Q: The target is a bacterial DNA-binding response regulator, with this sequence: MRLLIADDHDLLRDALRSHFEREAPGTFVQGVGTVSEALKVLDDGQPFDILLLDLRMPGMNGLNGLVRLRERYPSLKIALMSGEAKNEDIRLAMAHGAVGFLPKTLPGTVLLQAVQRMAAGETFMPDNLPESAMATDGNALNSTFTRREREVLDFLLKGQSNKEIARALDLEEVTVKLHIRGLCRKLGAKNRTQAAMRAVELGLAR

The starting design is an 82-residue minibinder: SEAEHAKEFVDLAFSLVAELRAKGASLEDMYETVLVSLLFKAGRQAGLSDAVLAEEPTPETDRIFDDIESAVKNAVLMFGNQ

What is the site like?

A: One region of the target offers hydrophobic Leu11, Leu12 and Ala15 beside acidic Asp10 and Asp14. Another sets Val174 and Leu178 among basic Lys177, Arg181 and Arg185. Nearby target residues include Thr105, Leu141 and Thr146. All structures and outcomes here are computed predictions, not laboratory measurements.

Q: The first step puts glutamate in place of Phe65 and methionine in place of Leu77, both in binder helix 4. Would this variant lose grip?

A: The starting design has no reliable placement on the target, so its contacts are unknown. Yes, the predicted grip loosens. The variant cannot be placed either, and neither edit can be singled out.

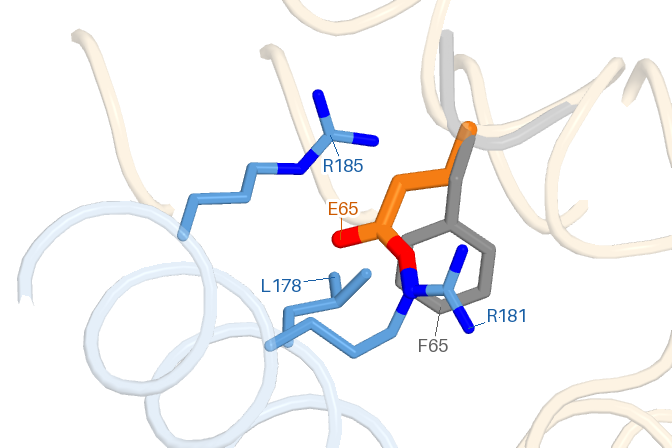
Glutamate in place of Phe65 near target Leu178, Arg181 and Arg185, with the old side chain gray, the new one orange and target residues blue. The close-ups each come from a single predicted structure, whose polar contacts are dashed; a bond that most other predictions lack is treated as absent in the text.

Q: Would valine in place of Leu39 in helix 2, with glutamine in place of Thr61 in helix 4, be worth keeping?

A: No, predicted binding declines. Valine generally suits helices less well than leucine, but there are no trustworthy contacts to explain the result.

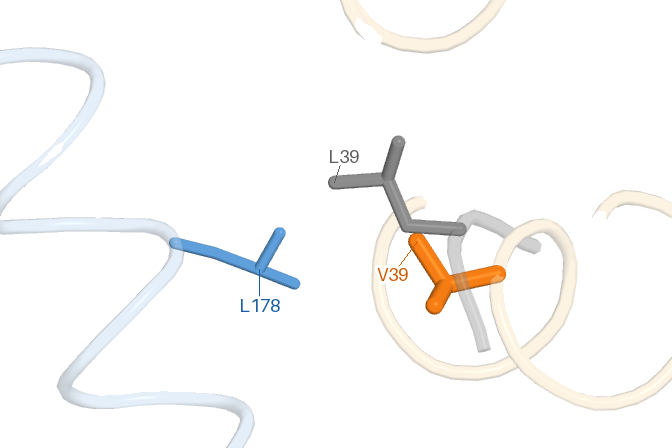
Valine in place of Leu39, with target Leu178.

Q: How would you characterise serine in place of Asp29, in helix 2?

A: Essentially unchanged binding is predicted. The serine makes no lasting contact with the target, and the starting sequence remains the working design.

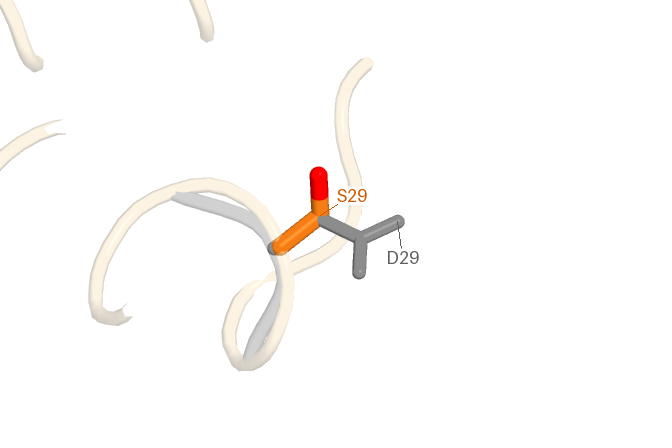
Serine in place of Asp29, with no target residue close enough to show.

Q: Would phenylalanine in place of Glu32 and tyrosine in place of Phe40, both in helix 2, loosen the grip?

A: Yes, a looser grip is expected. The binder's position remains uncertain, leaving the cause open.

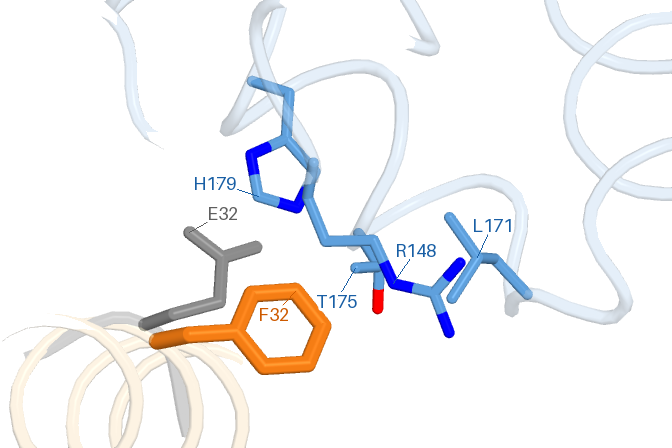
Phenylalanine in place of Glu32, with target Arg148, Leu171, Thr175 and His179.

Q: Is aspartate in place of Leu39 worth adopting?

A: No, computed binding falls, again without a dependable placement. Like valine, aspartate favors helices less than leucine does, which might contribute to both results.

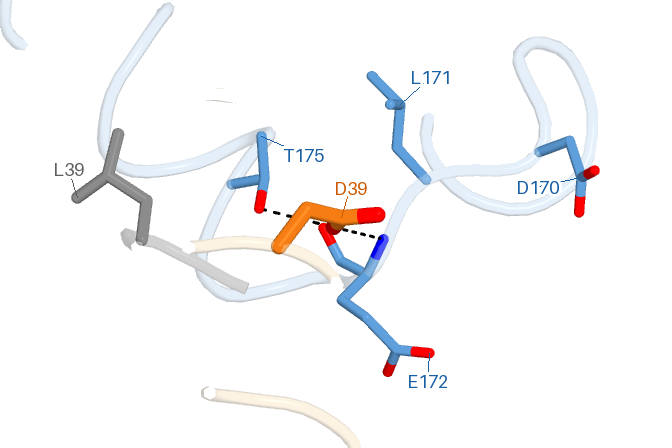
Aspartate in place of Leu39, with target Asp170, Leu171, Glu172 and Thr175.

Q: What is the outcome of lysine in place of Glu32?

A: Impaired binding, as modelled. No contacts can be assigned. Both replacements at this position remove a negative charge, so that charge may be useful.

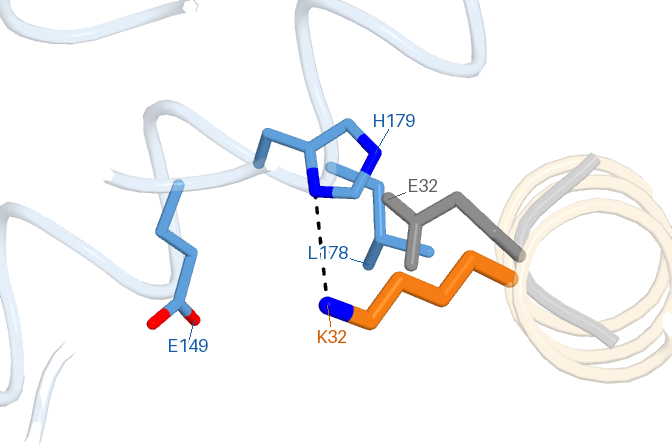
Lysine in place of Glu32, with target Glu149, Leu178 and His179.

Q: Would the binder lose grip with leucine in place of Ala54 in helix 3 and histidine in place of Asn74 in helix 4?

A: No, its predicted grip stays about the same, and how it sits is still unresolved. Neither edit is carried forward.

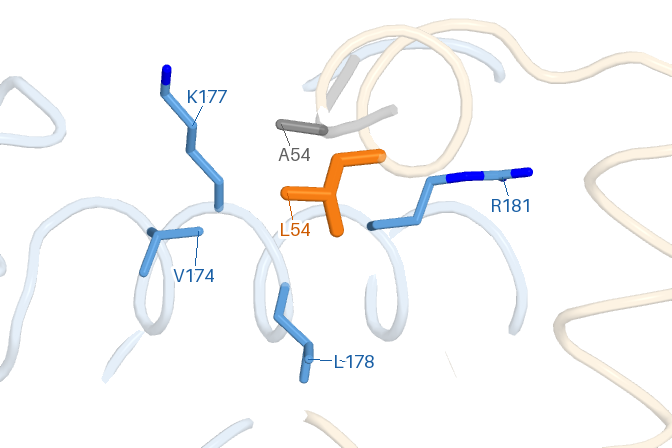
Leucine in place of Ala54, with target Val174, Lys177, Leu178 and Arg181.

Q: Would phenylalanine in place of Ala71, in helix 4, be worth keeping?

A: Yes, predicted binding improves greatly, and this becomes the working design. The binder now takes a well-defined position, with Phe71 resting against target Leu11 and Leu12. The ring probably covers a hydrophobic patch that alanine's methyl group cannot, anchoring the helix.

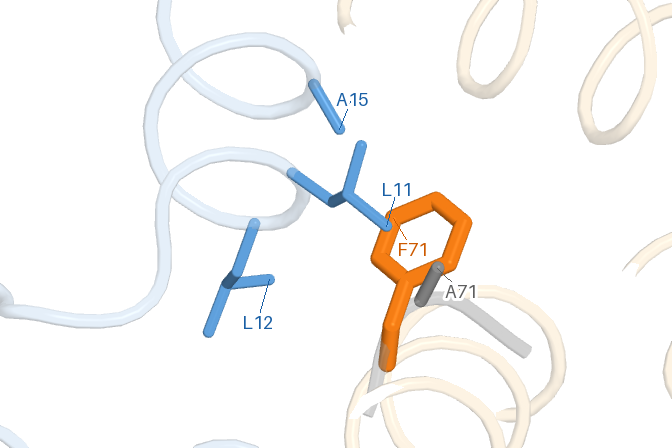
Phenylalanine in place of Ala71, with target Leu11, Leu12 and Ala15.

Q: Characterise arginine in place of Ala6, in helix 1, together with tryptophan in place of Phe65.

A: Ala6 only grazes target Leu11 and Asp14, while Phe65 lies against target Leu178, Arg181 and Arg185. The prediction is improved binding, and both edits join the working design.

Arg6 meets target Asp10, Leu11 and Asp14 and forms a salt bridge with Asp14, despite the like charge of target Arg13 nearby. Trp65 keeps the phenylalanine's partners and adds target Gly182, although binder Val36 and Leu53 lose touch with Leu178. The charge pairing, the broader ring or both could account for the gain.

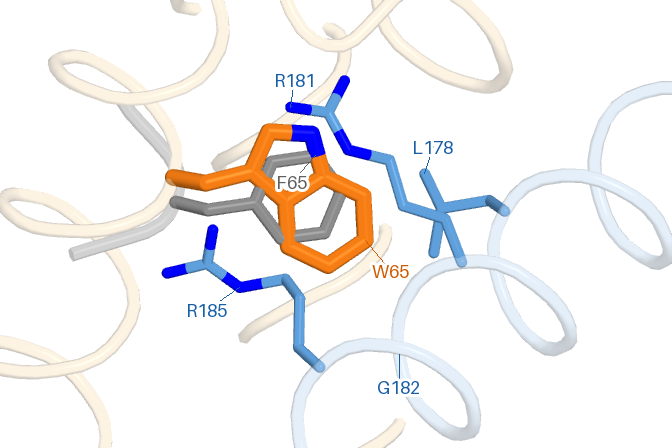
Tryptophan in place of Phe65, with target Leu178, Arg181, Gly182 and Arg185.

Q: With tyrosine in place of Asp62 and glutamine in place of Leu77, both in helix 4, would the grip loosen?

A: Asp62 forms salt bridges with target Arg181 and Arg185, and Leu77 nestles against target Thr105, Gly138 and Leu141. Yes, the modelled grip loosens sharply.

Tyr62 merely brushes the arginines, and Gln77 retains only Thr105. Binder Val36 and Glu69 gain contact with target Leu178 and Arg185, respectively. Lost charge pairing and lost hydrophobic packing plausibly outweigh those gains, though their shares cannot be separated.

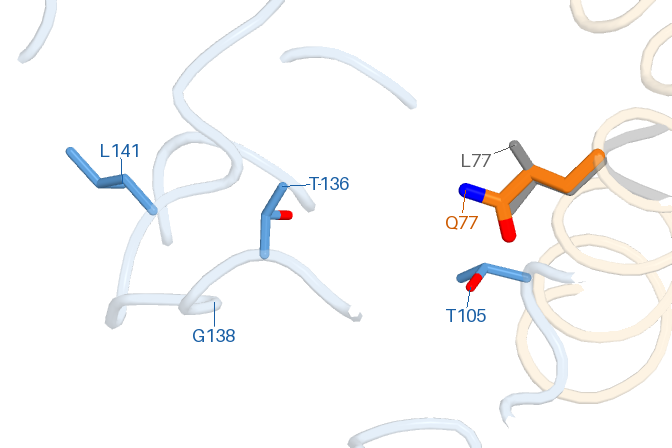
Glutamine in place of Leu77, with target Thr105, Thr136, Gly138 and Leu141.

Q: Would isoleucine in place of Phe40 and lysine in place of Leu77 be worth adopting?

A: Phe40 covers target Val174 and Leu178, and Leu77 sits as before. No, binding is predicted to decline.

Ile40 just skims Val174, and Lys77 keeps only target Thr105. Helix 2 also trades contacts: binder Glu28 gains a salt bridge with target Arg148, for example, while binder Asp29 loses its bridge to Arg147 and Glu32 its hydrogen bond to Thr146. Both edits reduce hydrophobic packing, a likely cause.

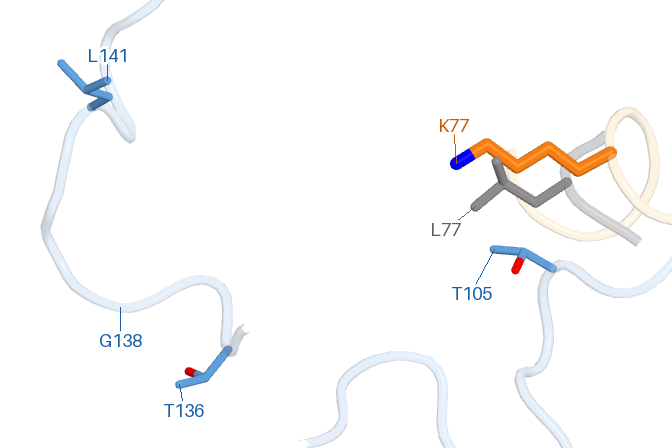
Lysine in place of Leu77, with target Thr105, Thr136, Gly138 and Leu141.

Q: How would you describe the effect of valine in place of Lys73, in helix 4?

A: Lys73 lies along target Gly138, Leu141 and Asn142. Impaired binding is expected. Valine keeps Gly138 and Asn142 but misses Leu141, while binder Tyr31 picks up Asn142. Valine's shorter reach or poorer fit to a helix may be responsible.

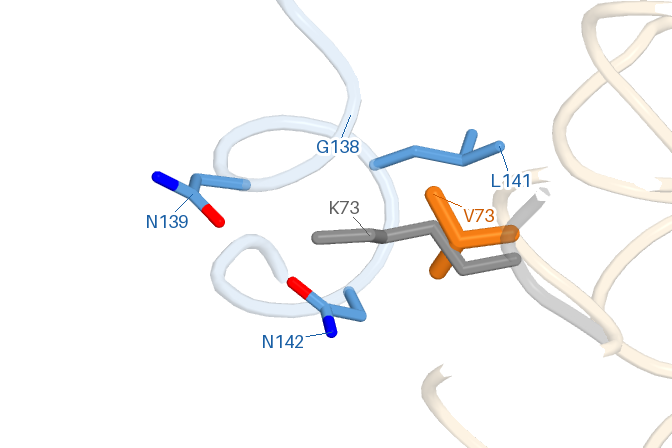
Valine in place of Lys73, with target Gly138, Asn139, Leu141 and Asn142.

Q: Would arginine in place of Asp67, also in helix 4, cost the binder grip?

A: Asp67 has no consistent partner on the target. No, the computed grip tightens, and the edit enters the working design. Arg67 forms a salt bridge with target Asp10 and leans on Leu11, while binder Ser70 gains a hydrogen bond to target His9. A long, positive side chain seems to suit the acidic rim of this hydrophobic patch.

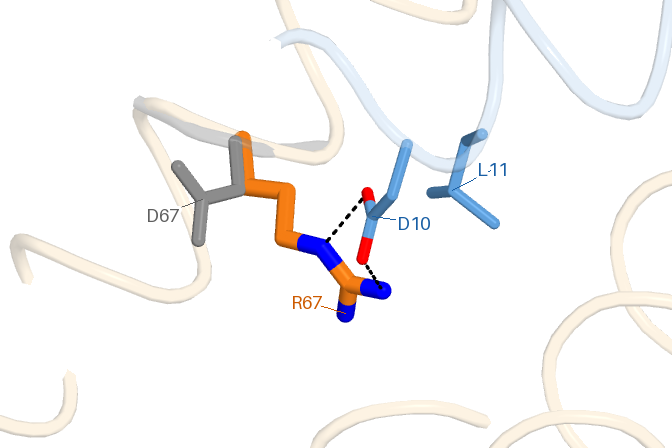
Arginine in place of Asp67, with target Asp10 and Leu11.

Q: Is lysine in place of Asn81, in the loop at the binder's end, worth keeping?

A: Asn81 makes only glancing contact with target Asp137. The edit is not especially useful, as predicted binding barely changes, and it is left out. Lys81 forms a salt bridge with Asp137, but binder Glu32 loses its bridge to target Arg148, so the effects may cancel.

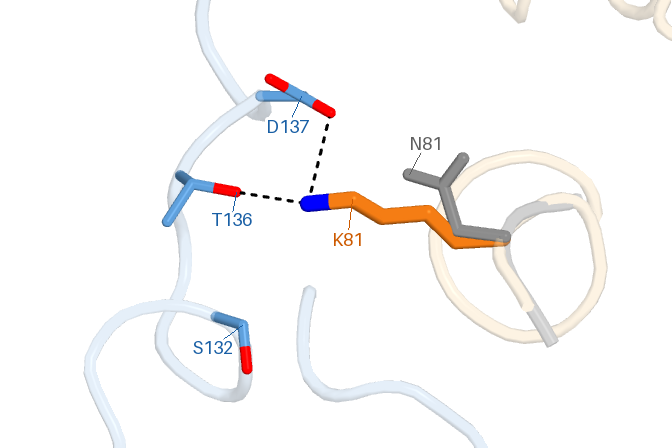
Lysine in place of Asn81, with target Ser132, Thr136 and Asp137.

Q: Characterise the step with leucine in place of Phe9 in helix 1 and phenylalanine in place of Ala75 in helix 4.

A: Phe9 rests on target Leu11, while Ala75 has no regular contact. Improved binding is predicted, and both edits are kept.

Leu9 still meets Leu11, and Phe75 reaches target Ala15. Wider hydrophobic coverage is a plausible reason, but neither edit is tested alone. Binder Lys73 also slips off target Leu141, suggesting that losing this contact does not fully explain the earlier Val73 result.

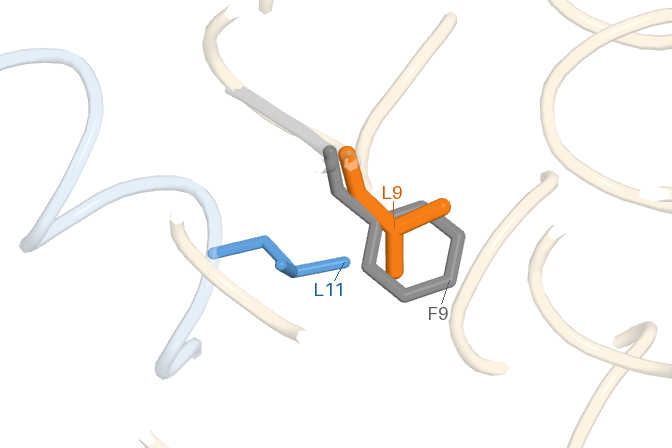
Leucine in place of Phe9, with target Leu11.

Q: Which design comes out best overall?

A: The one carrying Arg6, Leu9, Trp65, Arg67, Phe71 and Phe75: SEAEHRKELVDLAFSLVAELRAKGASLEDMYETVLVSLLFKAGRQAGLSDAVLAEEPTPETDRIWDRIESFVKNFVLMFGNQ

Its predicted binding is far better than the starting design's, and its interface is modelled with confidence.

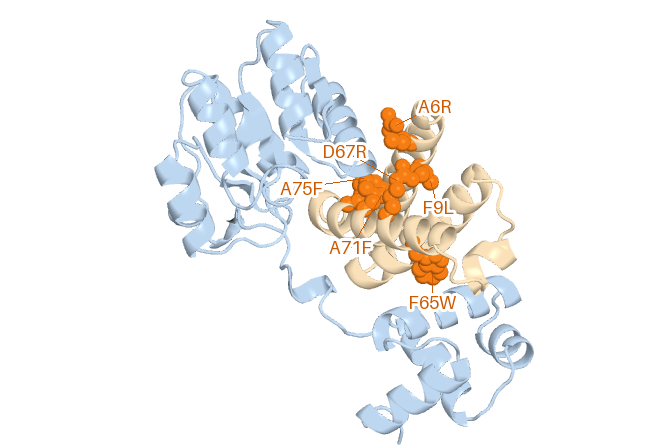
The final complex, with the target pale blue, the binder pale orange and side chains that differ from the start as orange spheres.

Q: What does this target want from a binder?

A: The predictions favor hydrophobic cover over target Leu11, Leu12 and Ala15. An aromatic ring at binder position 71 has the clearest support, with Leu9, Phe75 and Met78 sharing that surface. At its rim, they favor arginine at binder position 67 facing target Asp10, and possibly at position 6 facing Asp14.

Around target Leu178, the favored design has large hydrophobic side chains in binder Leu39, Phe40 and Trp65. Its acidic Asp62, Asp66 and Glu69 pair with target Arg185, and Asp62 also with Arg181. Elsewhere, binder Glu32 hydrogen-bonds to target Thr146, and binder Leu77 packs against target Thr105 and Leu141.

The predictions argue against aspartate at binder position 39, lysine at 32 and valine at 73. With less certainty, because those edits come in pairs, they also discourage removing the acid at 62, removing the ring at 40 or 65, and putting a polar side chain at 77.